# Fitting a minibinder to an archaeal ArsR-type domain

How can a small protein hold on to a surface that is mostly polar and rich in positive charge? The site on this target, an HTH arsR-type domain-containing protein from Archaea, mixes arginines and a lysine with hydroxyl groups, amides and a little hydrocarbon. Such groups are comfortable in water, so a binder that covers them must offer something in return.

The target sequence: MNINEKSYSRLFQALADESRMKIILEIREEEKSVTEICSSTGLEQSSVSHHLKCLTNCGFAERRVEGNRRFYSANSSVLDELFSTIDRHIENHRKGIYTCEVLDSE

The starting binder, 86 residues long: HESAAERRKRVEKKGLENEGEIHELFKEVARNNGSDDEIDAEVAMEITMELILDAPEPVSAETVRKHQKDKFSDEQAEKLLDLLYN

Predicted starting complex, target first:
């Protein structure tokens, strides 16, 4: 199956949720248990579970087993390159991105 | 005679000894509530274990059921506490 517009759209949908992005940024800084993710993001158990399923299935999060706990980390091999490029793009187009009326209406 | 701190250490030890059984119990609870996703079971497991470990008194099956919004049956809550307290 070839990479096409649906492939890209699905991938960016995984990243387009503010709660999911908050989780990504937290676990990219340092791996965290579920309890730590709930505490640091302020999200409820069901919301964290929902977002971790999405992030893990899409390959943006990985988990490590330790006893009864699971520690989640960001997939840095993908996210470091991606965010490096995205950060530069945001810096170069900040005004247009911030003031886009189409994004405001979605 | 057992202090809260001594109970916590004993429950932690039992939790590690019975990790596989506890994990399977939470997967059964999740399936009974419509989920086959291990992440749902594991999130519930960590939150519930925190409740039990941090409690100043031994936790009842009713407390487990209410904390998890009645997703546990009476038997499942009793089994969890048996694995951790006995």
């Amino acid at each position: 199956m070839n990479i096409n517009e649906k492939s890209y759209s699905r991938l960016f949908q995984a990243l387009a949720d503010e709660s999911r992005m908050k989780i990504i940024l937290e676990i990219r800084e340092e791996e965290k248990s579920v309890t730590e993710i709930c505490s640091s993001t302020g999200l409820e158990q069901s919301s964290v579970s929902h977002h971790l399923k999405c992030l893990t299935n899409c390959g943006f999060a990985e988990r490590r087993v330790e006893g009864n706990r699971r520690f989640y980390s960001a997939n840095s091999s993908v996210l470091d390159e991606l965010f490096s490029t995205i950060d530069r793009h945001i810096e170069n187009h900040r005004k247009g991105i911030y003031t886009c009326e189409v994004l405001d209406s979605e | 005679h057992e202090s809260a701190a001594e109970r916590r250490k004993r429950v932690e030890k039992k939790g590690l000894e019975n990790e596989g059984e506890i994990h399977e119990l939470f997967k059964e609870v999740a399936r009974n509530n419509g989920s086959d996703d291990e992440i749902d079971a594991e999130v519930a497991m960590e939150i519930t274990m925190e409740l039990i470990l941090d409690a100043p008194e031994p936790v009842s099956a009713e407390t487990v059921r209410k904390h998890q919004k009645d997703k546990f049956s009476d038997e499942q809550a009793e089994k969890l506490l048996d694995l951790l307290y006995n």

The binder meets the site mainly through its second helix, with further contacts from its first helix and a loop. All structures and binding effects here are computed, and however plausible they look, none has been measured. Each step makes one swap in the current lead, the best design up to that point, and is judged against it.

## Step 1

Q: What happens when the binder's Glu42, in helix 2, is changed to Leu?

A: The swap is predicted to be strongly deleterious, and the starting design remains the lead. Glu42 forms salt bridges with the target's Arg63 and Arg70 and lies against Arg70. With Leu, no reliable pose emerges. Leucine has no charge to offer the arginines, which probably explains the loss.

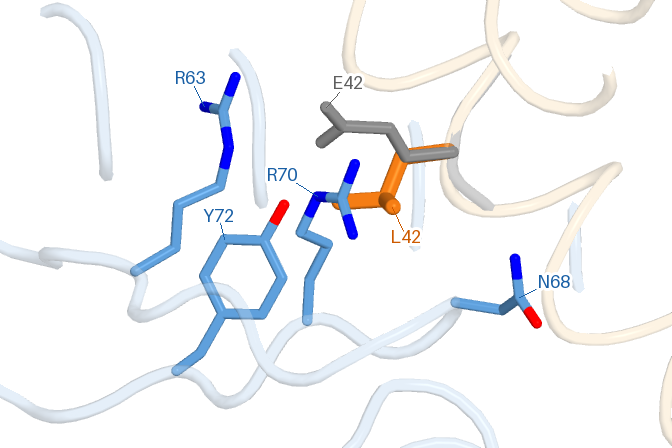
Glu42 to Leu, overlaid on the earlier design's pose near Arg63 and Arg70, with the old side chain gray, the new one orange and target residues blue. In every panel, a dashed line is a polar contact in that particular model; the discussion ignores those that don't recur across predictions.

## Step 2

Q: How does the binder fare with Glu46 to Asp, in helix 2?

A: This is predicted to be deleterious and is not kept. Glu46 hydrogen-bonds to the target's Ser33 and Thr35 and to the backbone of Val34 and Thr35, while touching Val34 and Arg69. The Asp variant cannot be placed with confidence. Aspartate has the same charge but is one carbon shorter, so in this design it may fall short of those partners.

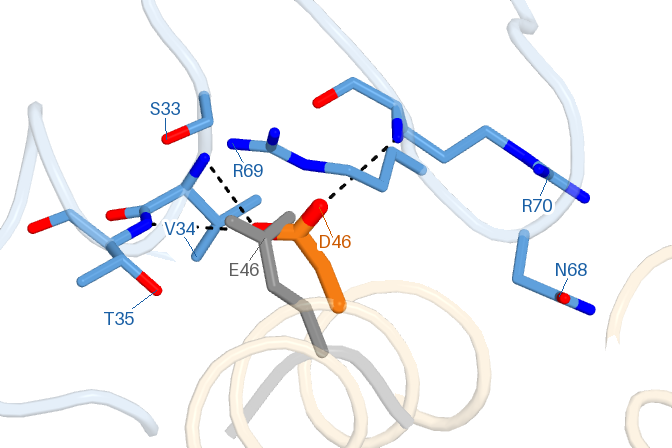
Glu46 to Asp, with the target's Ser33, Val34, Thr35 and Arg69.

## Step 3

Q: What is the effect of Glu19 to Ala, in the binder's first helix?

A: The predicted effect is neutral, so the lead is unchanged. Glu19 has a salt bridge to the target's Arg70, whereas Ala only grazes Asn68. That bridge seems dispensable, perhaps because the binder's Glu42 also pairs with Arg70.

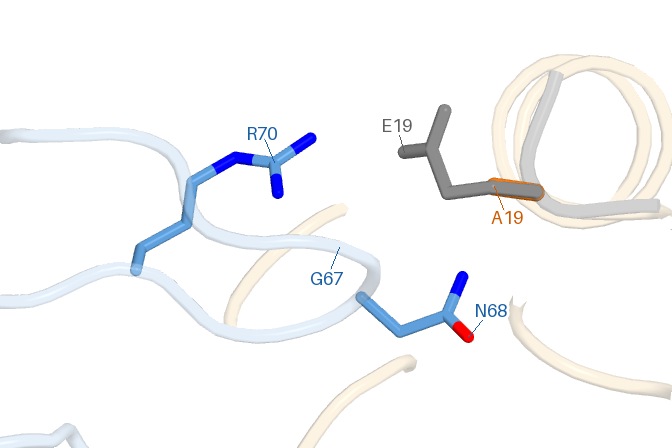
Glu19 to Ala, with the target's Gly67, Asn68 and Arg70.

## Step 4

Q: What follows from Glu38 to Thr, near the start of the binder's second helix?

A: The change is predicted to be strongly deleterious and is dropped. Glu38 only brushes the target's Arg63, yet the Thr variant has no dependable pose. So faint a contact does not explain the result. Lost long-range attraction, or threonine's poor fit in helices, might contribute.

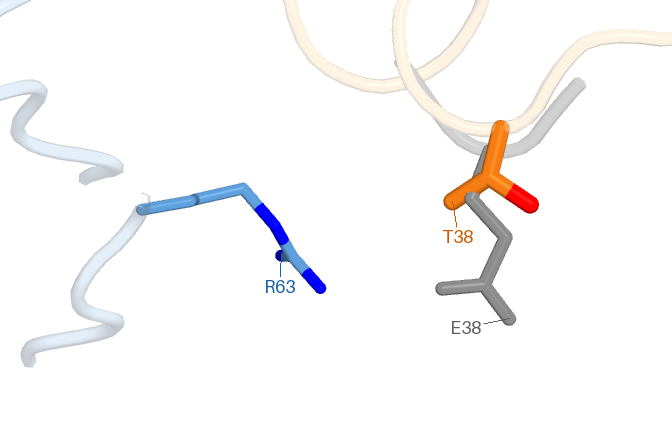
Glu38 to Thr, with the target's Arg63.

## Step 5

Q: How does Glu42 to Phe affect the binder?

A: A strongly deleterious effect is predicted, and the lead stands. The salt bridges to the target's Arg63 and Arg70 are no longer possible, and the model settles on no convincing complex. Aromatic rings can stack against arginine, but here that apparently cannot replace a carboxylate.

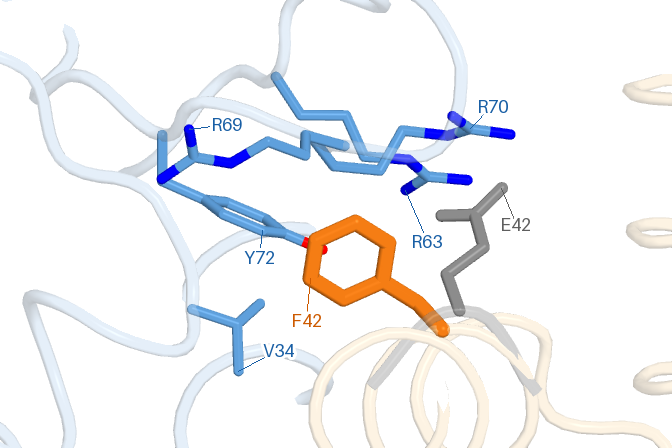
Glu42 to Phe, overlaid on the earlier design's pose near Arg63, Arg70 and Tyr72.

## Step 6

Q: What comes of Asp37 to Ala, in the binder's loop before helix 2?

A: It is predicted to be strongly deleterious and is set aside. Asp37 rests against the target's Lys53, and with Ala the pose becomes uncertain. An acid beside a lysine is electrostatically favorable, and aspartate often stabilizes the start of a helix. Either role could be what alanine lacks.

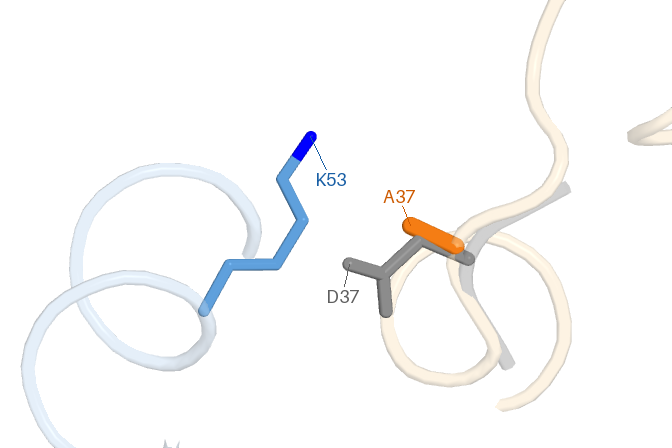
Asp37 to Ala, overlaid on the earlier design's pose beside Lys53.

## Step 7

Q: What does Glu19 to Arg do to the binder?

A: The prediction is strongly deleterious, so Glu19 stays. The salt bridge to the target's Arg70 gives way to a variant with no trustworthy pose. Since Ala is tolerated here, losing the bridge is unlikely to be the cause. Placing a large positive side chain near Arg70 is the likelier problem.

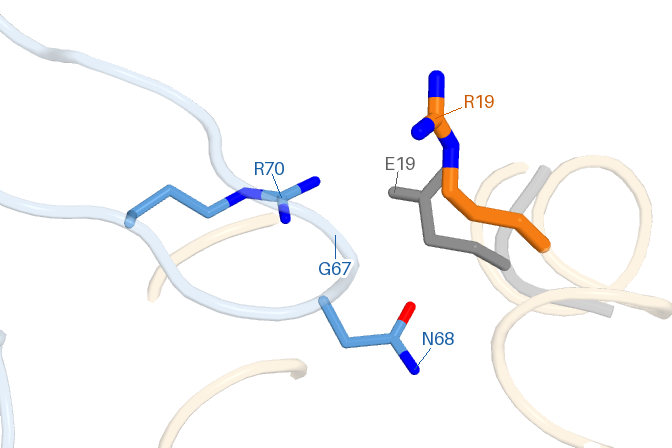
Glu19 to Arg, with the target's Asn68 and Arg70.

## Step 8

Q: What is the result of Ile47 to Val, in the binder's second helix?

A: This swap is predicted to be beneficial, and the Val47 design becomes the current lead. Both side chains touch the target's Gln45. The difference appears next door, where the binder's Glu46 gains close contact with Ser33 and Thr35 and a hydrogen bond to the backbone of Arg70. Removing a methyl group may let the helix settle more snugly.

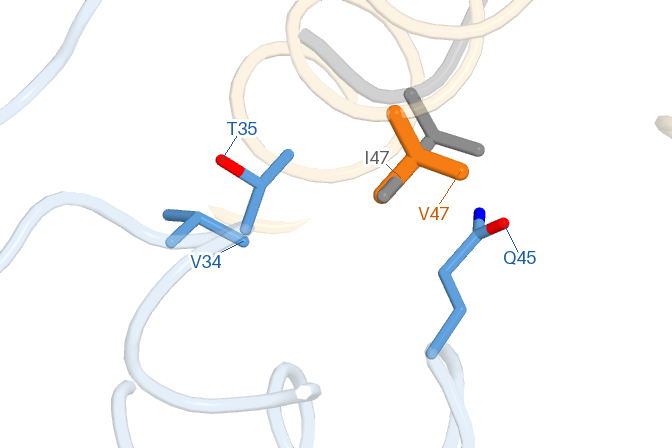
Ile47 to Val, with the target's Val34, Thr35 and Gln45.

## Step 9

Q: How does the binder respond to Leu16 to Arg, in helix 1?

A: The swap is predicted to be strongly deleterious and goes no further. Leu16 makes only glancing contact with the target's Gly67 and Asn68, and the Arg variant has no credible pose. Those contacts explain little, though added positive charge near the target's arginines may be unfavorable.

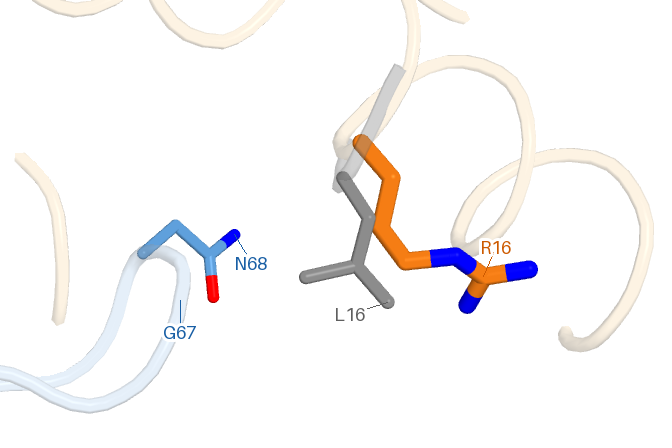
Leu16 to Arg, with the target's Gly67 and Asn68.

## Step 10

Q: What does Glu46 to Asp do in the binder that carries Val47?

A: Here it is predicted to be beneficial, and Asp46 joins the lead. Asp gives up the target's Ser33 and the hydrogen bond to the Val34 backbone. It still touches Val34, keeps hydrogen bonds to Thr35 and the backbone of Thr35 and Arg70, and adds a salt bridge to Arg69.

Elsewhere, the binder's Met49 reaches Asn68 and its Glu50 pairs with Arg69, while Glu19 loses Asn68 and Arg70. Only Val47 separates this step from step 2, so the smaller neighbor plausibly lets the shorter acid reach its partners.

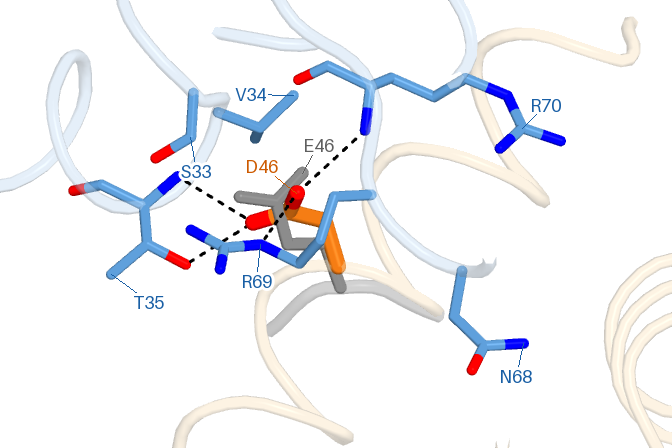
Glu46 to Asp, with the target's Val34, Thr35, Arg69 and Arg70.

## Step 11

Q: What happens with Glu42 to Gly in the binder?

A: The outcome is predicted to be strongly deleterious, leaving the lead as it is. Glycine cannot bridge to the target's Arg63 and Arg70, and no clear pose is found. It may also loosen the helix, but what it shares with Leu and Phe is the missing negative charge.

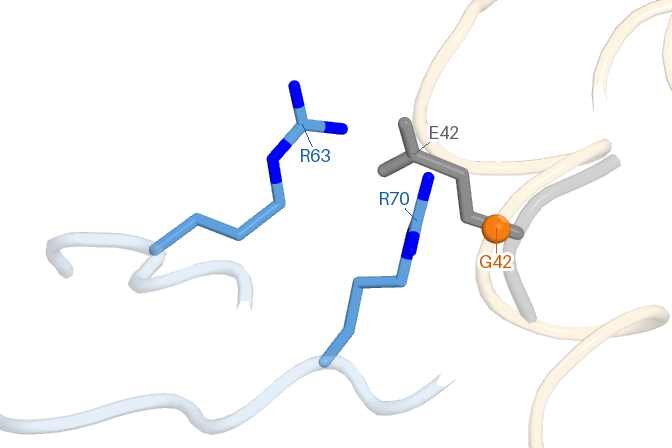
Glu42 to Gly, with the target's Arg63 and Arg70.

## Step 12

Q: How does Glu50 to Thr, further along the binder's second helix, turn out?

A: A beneficial effect is predicted, and Thr50 is carried forward. Glu50 touches the target's Thr35 and forms a salt bridge with Arg69. Thr loses the bridge but keeps the Thr35 contact and adds a hydrogen bond to it. A compact hydroxyl side chain seems to suit this spot, perhaps because the binder's Asp46 already supplies a charge for Arg69.

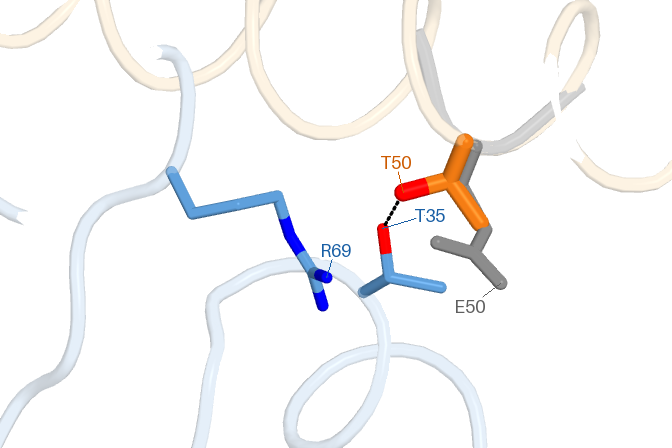
Glu50 to Thr, with the target's Thr35 and Arg69.

## Step 13

Q: What is the consequence of Ile39 to Ser, early in the binder's second helix?

A: It is predicted to be strongly deleterious, so Ile39 is retained. Ile nestles against the target's Leu52, Lys53 and Thr56, while Ser only skims Ser49 and Lys53. The binder's Asp40 loses its contact and salt bridge with Lys53, and Gly15 loses its backbone hydrogen bond to Asn68.

New links from the binder's Asp37 to Lys53 and from Thr50 to Arg69 evidently do not compensate. Serine is probably too small and polar to cover this hydrophobic patch.

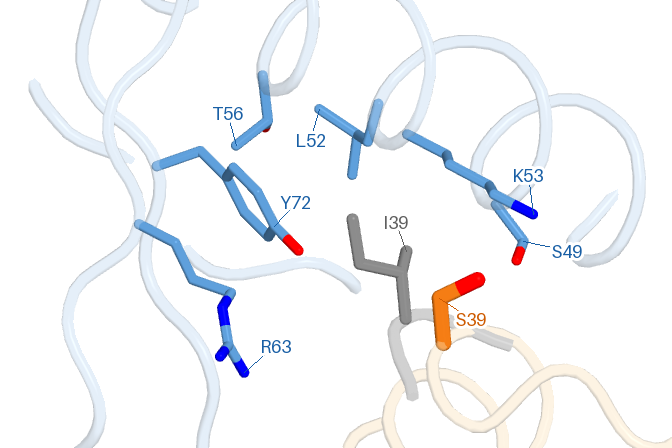
Ile39 to Ser, with the target's Ser49, Leu52, Lys53 and Thr56.

## Step 14

Q: With Val47 and Thr50 in the binder, what does Asp46 to Glu do?

A: The reversal is predicted to be strongly deleterious, and Asp46 stays. Glu keeps contact with the target's Val34, the salt bridge to Arg69 and the hydrogen bond to the Arg70 backbone. It loses the hydrogen bonds to Thr35, both side chain and backbone, and the binder's Gly15 loses its bond to Asn68. With these neighbors, the longer acid seems to overshoot Thr35.

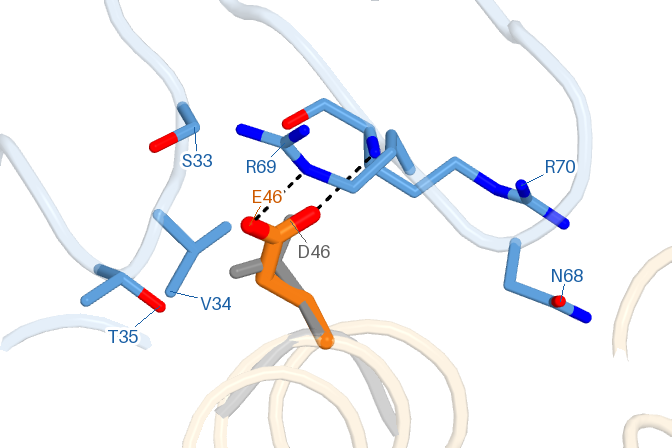
Asp46 to Glu, with the target's Val34, Thr35, Arg69 and Arg70.

## Step 15

Q: How does Asp37 to Ile play out in the binder's loop?

A: This is predicted to be strongly deleterious and is not adopted. Ile still touches the target's Lys53, but other binder contacts disappear: Ile39 with Thr56, Asp40 with Lys53, and the Gly15 hydrogen bond with Asn68. Taken with the Ala result, this suggests that aspartate's charge or its shaping of the loop matters more than simple contact.

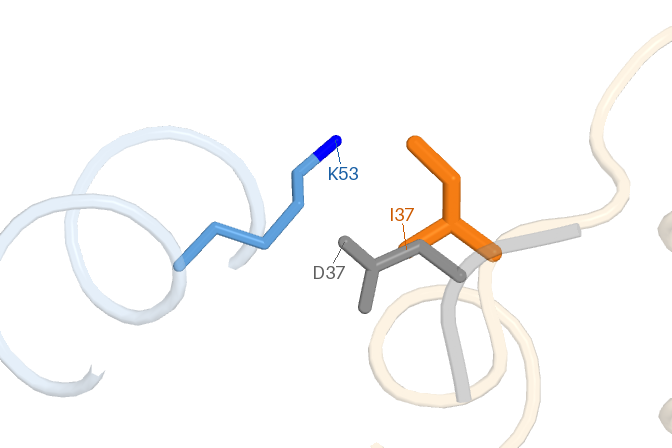
Asp37 to Ile, with the target's Lys53.

## Step 16

Q: What does Met49 to Phe, in helix 2, mean for the binder?

A: The swap is predicted to be beneficial, and Phe49 enters the lead. Both residues lie against the target's Asn68, and the binder's Thr50 now gains a hydrogen bond to Arg69. A flat, rigid ring may offer Asn68 a steadier surface than flexible methionine does.

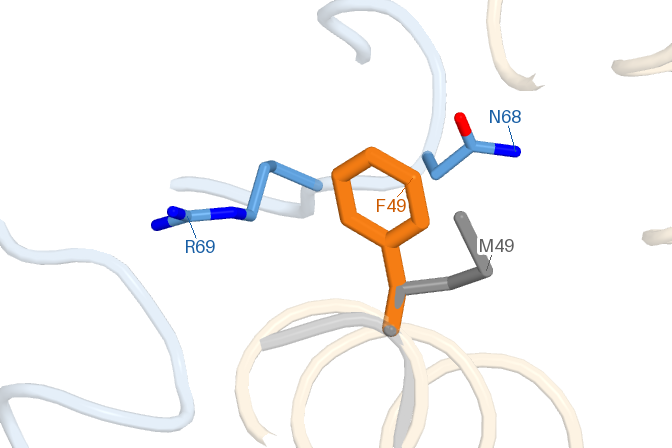
Met49 to Phe, with the target's Asn68 and Arg69.

## Step 17

Q: What follows from Glu19 to Gln in the binder?

A: The change is predicted to be neutral, and Glu19 is kept. In the current lead, Glu19 touches the target's Gly67 and again forms a salt bridge with Arg70. Gln makes only faint contact with Gly67 and Asn68, while the binder's Phe49 gains contact with Arg69. As with Ala, the negative charge here looks optional.

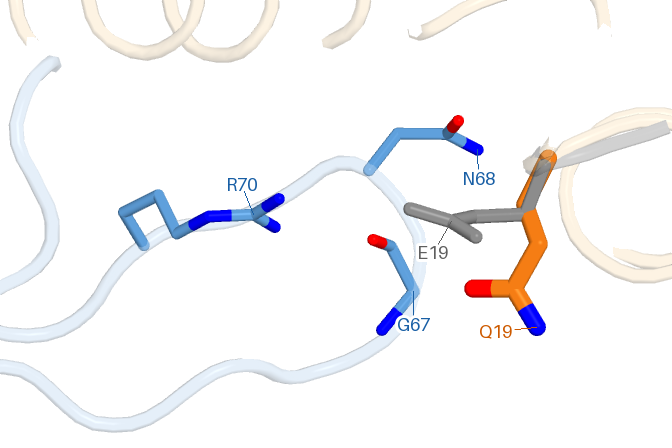
Glu19 to Gln, with the target's Gly67, Asn68 and Arg70.

## Step 18

Q: What is the effect on the binder of Glu42 to Trp?

A: Its predicted effect is strongly deleterious, and the lead is unchanged. The salt bridges to the target's Arg63 and Arg70 are forfeited, and the pose is unresolved. Uncharged replacements from Gly to Trp all fare badly, which points to charge more than size.

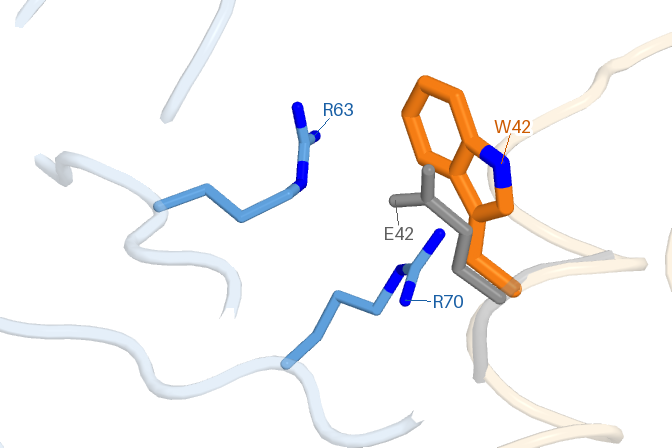
Glu42 to Trp, with the target's Arg63 and Arg70.

## What this target wants from a binder

The best design is the lead from step 16, combining Glu46 to Asp, Ile47 to Val, Met49 to Phe and Glu50 to Thr. It is predicted to be far better than the start, with a confidently modelled interface.

Its sequence: HESAAERRKRVEKKGLENEGEIHELFKEVARNNGSDDEIDAEVAMDVTFTLILDAPEPVSAETVRKHQKDKFSDEQAEKLLDLLYN

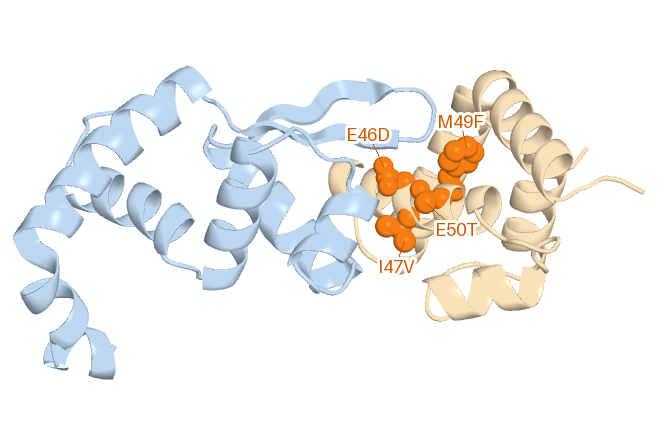
The final complex, with the target pale blue, the binder pale orange and side chains that differ from the start as orange spheres.

The predictions favor a helix that presents well-placed acids beside a hydrophobic anchor. On the binder, Glu42 should face the target's Arg63 and Arg70, and the bulky, nonpolar Ile39 should cover Leu52, Lys53 and Thr56. Asp37 is favored beside Lys53, and Glu38 is preferred to Thr, although its contacts do not show why.

Further along, the predictions favor compact side chains: Val47 against the target's Gln45, Asp46 bonded to Thr35 and the Arg70 backbone, and Thr50 bonded to Thr35 and Arg69. The preference for Asp46 appears only once Val47 is present, so these positions are best chosen together. At binder position 49, an aromatic ring against Asn68 is favored.

Other modelled contacts are not tested by any swap. These include the binder's Asp40 with Ser49 and Lys53, Val43 with Val34, Gln45 and Ser49, and Gln68 and Lys69 with the target's Gln45 and Glu44, respectively.

Binder position 19 tolerates Ala or Gln. The predictions argue against arginine at 16 or 19, uncharged residues at 42, nonpolar replacements at 37, a small polar residue at 39, and a return to the longer acid at 46 once Val47 and Thr50 are in place.